# Designing a minibinder against a GAF domain-containing protein

The binder covers a mostly helical surface of a GAF domain-containing protein from Pseudomonadota. Helices near the two ends of the target chain present leucine, isoleucine and alanine side chains, bordered by polar loops and a strand bearing a tryptophan. The 76-residue binder meets this surface mainly through its helices 1 and 3. Every structure and outcome described here is computed, not measured.

Target sequence: MPNLDQIANSIDQLLKQQPNKVQLAEYRDVFGKIAAAVDQLIGHKLFTLTVIHPTEAEVVRLYSSKEGDYALEDRKPILDTPWTEQVIAKMQPFSASNIDELKPIFPDYQKISDMGLGAAINLPVCWQGKCIGTMNLLNKEGLYQQPELKQILNCAQLVAPVFAAYRQLNCAEQASGA

Starting binder: SKEPISEFFLALAFGDDSKNSTEKLLGIYLRISKPDLTEAQRVLLKALFEHGVEIVAERRGITPEELKKEIEERAE

The two are predicted to dock like this:
């Protein structure tokens, strides 16, 4: 079991925020604790959290365990690909255990390979029946063969309300909701 | 120290079935209305409430809209 107390404490701290806009740095502690929990559960050498902008035209990276290689708030357009259809539109996980599986999908596969990575898991972060972001794990080639996803999907579900709040407080468009 | 909301949210996420889940959601709903919350606190609490509603409604076999209506009626 991951250390749930650290995650709970970080959410409690975010809930105690004063009447200012919540800055990305304040979310980073929550995301970092989730990254640590996922590392305990399955392991990763690169962990990122990416939110879909409310316009649904682009994604924004809100957390990276390797900011030198994958910078924060680096916006990327959402393209129609088999991957975005599977992970975003259909809200289904993706996983691959070797670089050859990534080549046709990830335009940055060479950068991934140059970092010594070749296995990936992408999990949809789902909110009110929609994918509003992704939780992404990379590791050495050969890992993530038939990965057990249940508990790390639970971690992705913890991200969902935090992403929903971030989108409402820090993005130009309002999220639909109650 | 942990707040009851964070404990409830983690119990829902990791599969511990919390007794009186609807009553706990009602408590969160009532807290959202309090005038002493900041905008950021209210938005986050509302997001946590909506998330809890999705999970509890699924477990009860009803829609999130049906559960929210039940909570709103109990709050009145």
């Amino acid at each position: 079991m991951p250390n749930l107390d650290q995650i709970a404490n970080s959410i409690d701290q975010l809930l105690k925020q004063q009447p200012n806009k919540v800055q990305l740095a304040e979310y980073r502690d929550v995301f970092g604790k989730i990254a640590a929990a996922v590392d305990q559960l399955i392991g990763h050498k690169l962990f990122t959290l990416t939110v879909i902008h409310p316009t649904e035209a682009e994604v924004v990276r809100l957390y990276s365990s390797k900011e030198g290689d994958y910078a924060l708030e680096d916006r990327k357009p959402i393209l129609d690909t088999p991957w975005t259809e599977q992970v975003i539109a259909k809200m289904q996980p993706f996983s691959a255990s070797n670089i050859d599986e990534l080549k046709p999908i990830f335009p940055d596969y060479q950068k991934i390979s140059d970092m010594g990575l070749g296995a990936a898991i992408n999990l949809p972060v789902c909110w009110q029946g929609k994918c509003i972001g992704t939780m992404n794990l990379l590791n050495k080639e050969g890992l993530y063969q038939q990965p057990e996803l249940k508990q790390i999907l639970n971690c992705a579900q913890l991200v969902a309300p935090v992403f929903a709040a971030y989108r409402q407080l820090n993005c130009a468009e309002q999220a639909s909701g109650a | 120290s942990k707040e009851p909301i964070s404990e409830f949210f983690l119990a829902l996420a990791f599969g511990d079935d919390s007794k009186n889940s609807t009553e706990k959601l009602l408590g969160i709903y009532l807290r959202i209305s309090k005038p002493d919350l900041t905008e950021a606190q209210r938005v986050l609490l509302k997001a946590l409430f909506e998330h809890g509603v999705e999970i509890v409604a699924e477990r009860r076999g009803i829609t999130p809209e049906e559960l929210k209506k039940e909570i709103e009626e109990r709050a009145e």

Each mutant is compared with the parent sequence, the best design at that point. Mutations always refer to the binder.

## Helix 1 and the start of helix 3

The mutant carrying S6K and T38M ranks far worse than the parent sequence and has no reliable docked structure. In the parent, S6 of helix 1 hydrogen-bonds to target D12, and the loop residue T38 rests against target Q18. Either longer side chain may overfill a site suited to a small polar one.

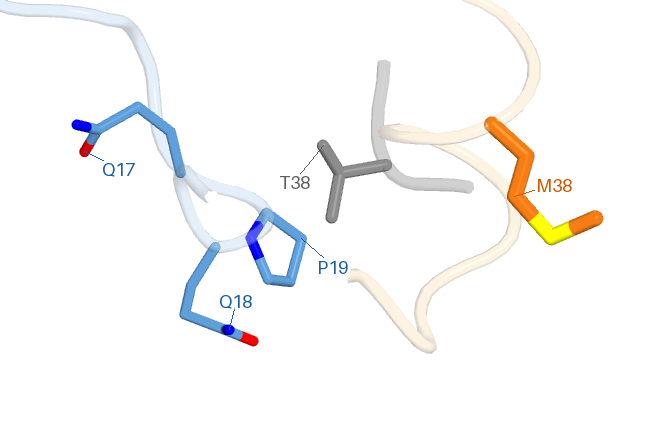
T38M overlaid on the parent's pose near target Q17, Q18 and P19, with the old side chain gray, the new one orange and target residues blue. Only one of the repeated predictions is pictured each time, with dashes for its possible hydrogen bonds; some don't hold up in repeat predictions, and the text doesn't count them.

With F9I and V43E, predicted affinity falls sharply and the binding mode becomes uncertain. F9 only grazes target L158, whereas V43 in helix 3 lies against target A165, Q168 and L169. A charge on that largely nonpolar patch is a plausible cost, though F9I may contribute.

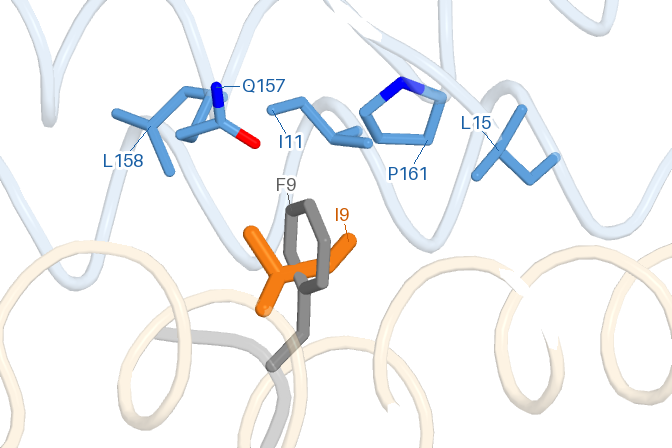
F9I beside target I11, L15, Q157, L158 and P161.

A13Y with K46W gives a much poorer predicted binder, with no dependable placement. Binder A13 sits against target L158 and hydrogen-bonds through its backbone to target N154, so a tyrosine may not fit. K46 has no persistent target contact to explain any effect of tryptophan.

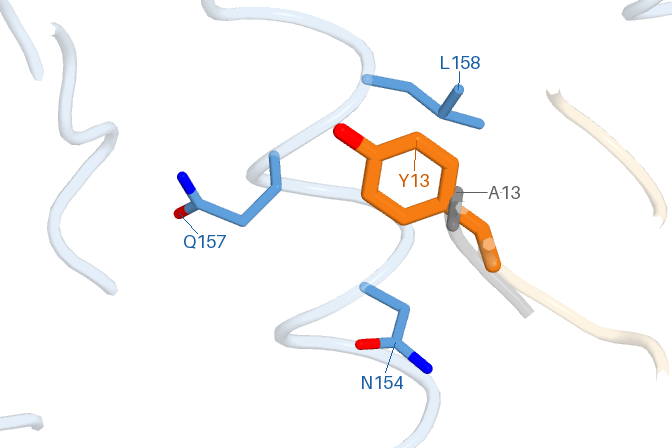
A13Y beside target N154, Q157 and L158.

## Helix 3 and the N-terminal loop

The A47L, K68L mutant is predicted to bind far more weakly, and its position on the target is unresolved. Binder A47 nestles against target W127 and P161, while K68 in helix 4 makes no lasting contact. Crowding at position 47 is the simpler inference.

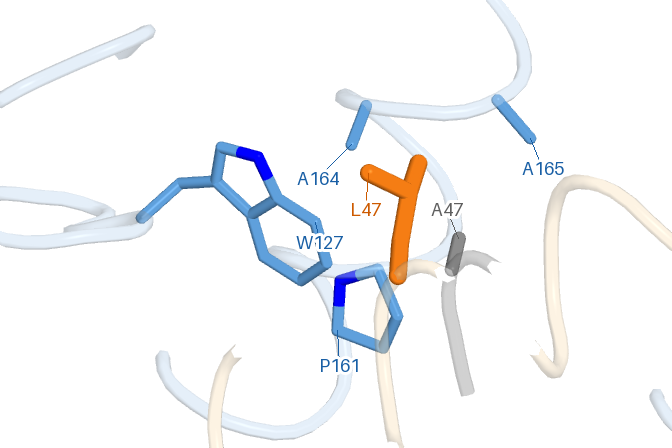
A47L overlaid on the parent's pose near target W127, P161, A164 and A165.

Pairing K2D with A47K also ranks far worse, without a credible complex. In the N-terminal loop, K2 forms a salt bridge with target D5, and aspartate would put like charges together. Lysine at 47 brings both length and charge to a nonpolar site.

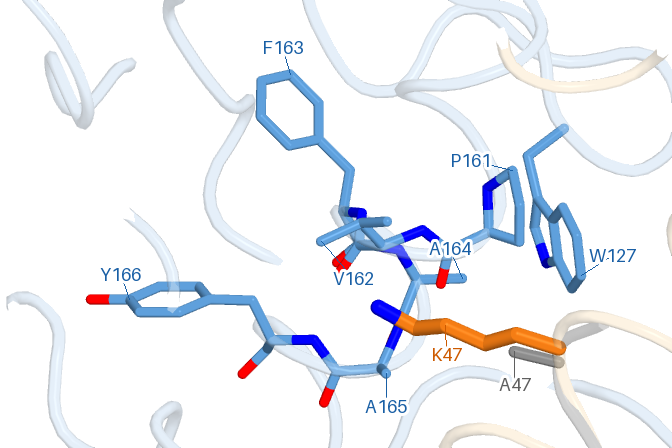
A47K overlaid on the parent's pose near target W127 and P161 through Y166.

F9Y and H51R together lower predicted affinity steeply, leaving no trustworthy pose. Binder H51 lies against target W127, Q157 and P161 and hydrogen-bonds to the Q157 backbone, a fit that a long, flexible arginine may not reproduce. The tyrosine adds a hydroxyl to a ring that scarcely reaches the target.

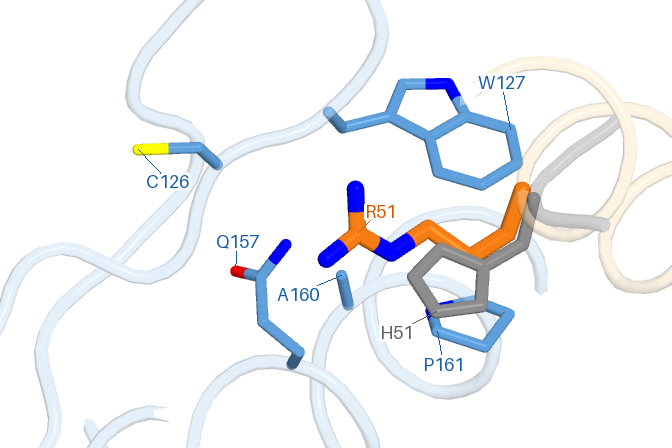
H51R overlaid on the parent's pose near target C126, W127, Q157, A160 and P161.

K2V plus L44E makes a far poorer predicted binder that cannot be docked with confidence. Valine cannot keep the salt bridge to target D5. Binder L44 sits among target L14, L15 and A165, where a glutamate would probably shed water without finding a partner for its charge.

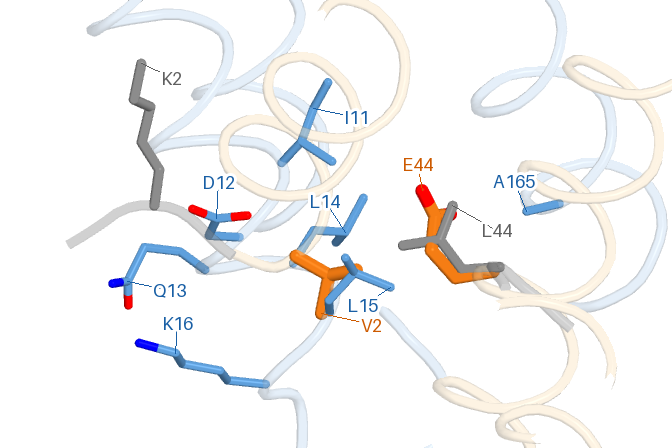
L44E and K2V overlaid on the parent's pose, with target I11 through K16 and A165.

The mutant with L45W and A47L ranks far worse, again lacking a reliable pose. Binder L45 touches target L15, and tryptophan demands considerably more room. A47L has now accompanied two different mutations with the same result, which strengthens the suspicion against it.

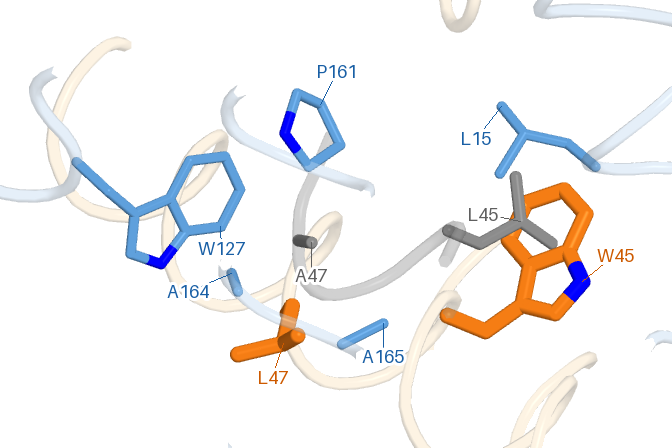
A47L and L45W with target L15, W127, P161, A164 and A165.

Predicted affinity falls a long way with K2E and K46Y, and no convincing complex emerges. Since K46 has no steady partner, the contacts point toward charge reversal beside target D5. Every replacement of K2 has removed its positive charge, though never as a lone mutation.

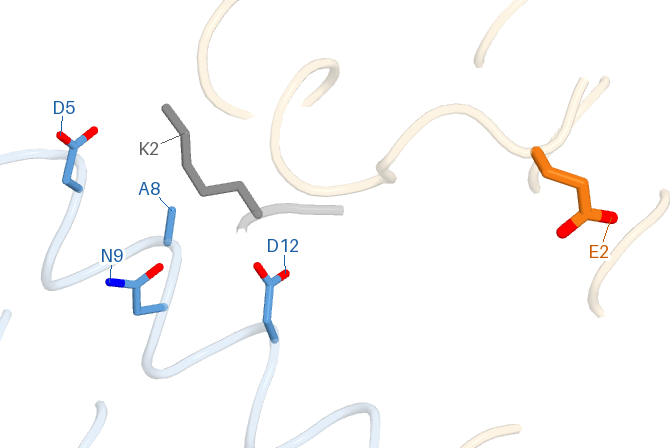
K2E overlaid on the parent's pose near target D5, A8, N9 and D12.

Combining A47V with E50L yields a design predicted to bind much more weakly, with uncertain docking. Both parent residues touch target W127. Even valine may be too large at 47, and its branching suits a helix less well than alanine, but the loss of E50 could also matter.

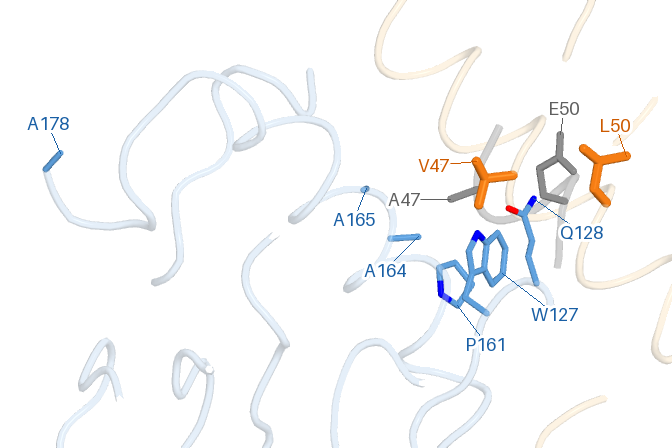
A47V and E50L with target W127, Q128, P161, A164, A165 and A178.

## The polar rim and the groove around target L158 and P161

E3D with A40L ranks far worse, and the binder finds no dependable position. Binder E3 contacts target D12, including through a backbone hydrogen bond that aspartate could in principle keep. A40 only brushes target N20, V22 and L169. Leucine might crowd that edge, but the contacts do not settle the cause.

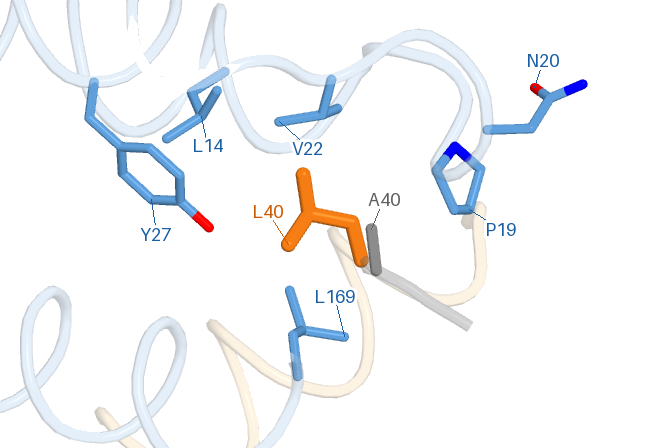
A40L beside target L14, P19, N20, V22, Y27 and L169.

The F9Y, A13V mutant is a better predicted binder and becomes the parent sequence. Where F9 grazed target L158, Y9 packs against both L158 and P161. V13 lies against target N154 and L158, although the backbone hydrogen bond of A13 is no longer seen, nor is the one from binder H51 to target Q157. Fuller packing seems to outweigh those losses, with the credit shared between the mutations. The result also casts suspicion on H51R in the earlier F9Y mutant.

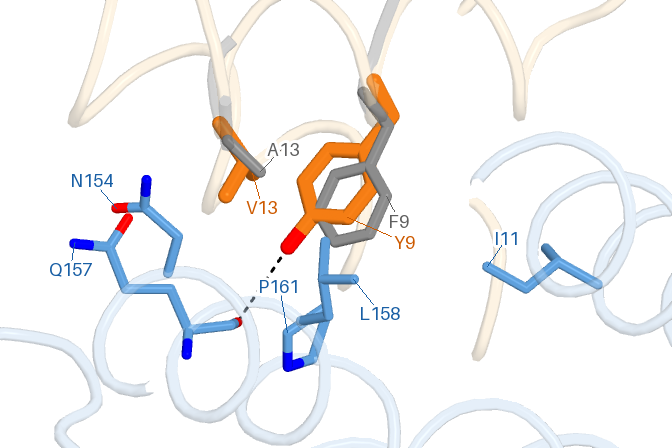
A13V and F9Y with target I11, N154, Q157, L158 and P161.

On this parent, L10Q and L44E are predicted to bind far more weakly, with no reliable pose. Binder L10 fills a hydrophobic pocket formed by target L4, I7, A8 and L158. Both mutations put polar groups where leucines covered nonpolar surface, so either could be responsible.

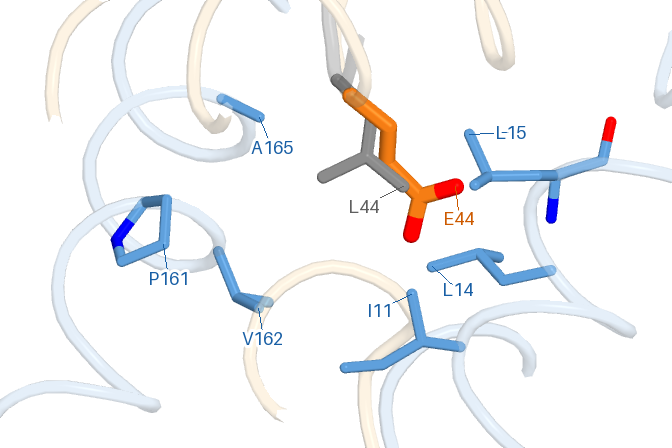
L44E overlaid on the parent's pose near target I11, L14, L15, P161, V162 and A165.

Y9M together with F14L ranks far worse. M9 keeps target L158 and reaches A8 but leaves P161. F14 had spread across target M1, P2, L4, N154 and L158, whereas leucine at binder position 14 holds no steady contact. Helix 1 appears to shift: binder L10 loses target I7 and A8, and binder S6 loses target I11. New contacts, including a hydrogen bond from S6 to target N9, apparently cannot make up for the missing aromatic rings.

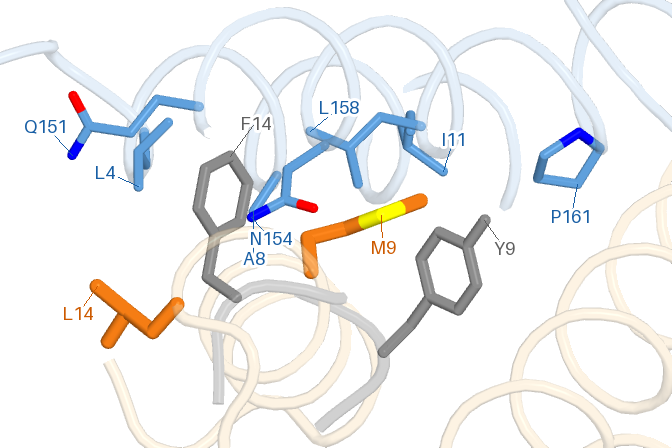
F14L and Y9M with target L4, A8, I11, Q151, N154, L158 and P161.

With T38S and L48F, predicted affinity rises, and both mutations are kept. S38 retains the contact with target Q18 and adds hydrogen bonds to the backbone of target Q17 and Q18. F48 keeps the leucine's partners, target L15 and P161, and extends to I11 and V162, suggesting there was space to fill. Nearby, binder Q41 now packs against target Q17, while binder L44 loses target L15. Neither mutation is tested alone.

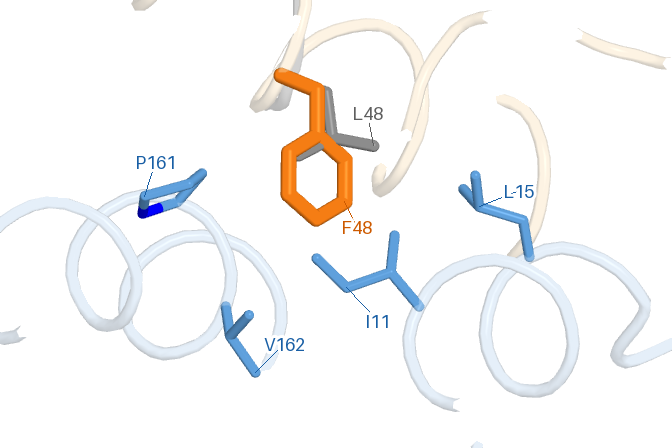
L48F with target I11, L15, P161 and V162.

## The whole interface

The best design carries F9Y, A13V, T38S and L48F. It ranks far better than the start, and its predicted interface is confident.

Final binder: SKEPISEFYLALVFGDDSKNSTEKLLGIYLRISKPDLSEAQRVLLKAFFEHGVEIVAERRGITPEELKKEIEERAE

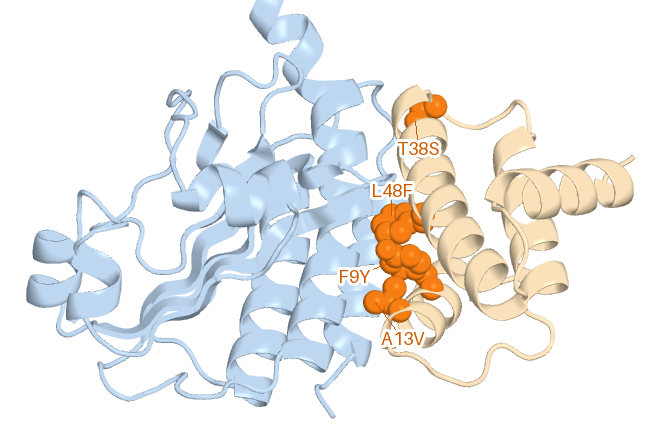
The final complex, with the target pale blue, the binder pale orange and side chains that differ from the start as orange spheres.

The predictions favor a hydrophobic core of binder L10, F14, V43, L44 and F48, covering the target from L4 across L15, L158 and P161 to L169. Aromatic rings suit binder positions 9, 14 and 48, and in the final model Y9 also hydrogen-bonds to the backbone of target Q157. Position 13 accepts a compact valine, while 47 appears to need alanine, with binder H51 alongside it against target W127.

At the rim, the models favor small hydrogen-bonding side chains: binder S6 facing target D12, and S38 facing the target's Q17–Q18 backbone. Binder K2 is worth keeping, although its salt bridge is not seen in the final model.

The predictions argue against polar or charged residues at binder positions 10, 43 and 44, extra bulk at 47, large side chains at 6, 13 and 38, and a smaller residue at 14. Because every mutant carries paired changes, each of these preferences remains an inference.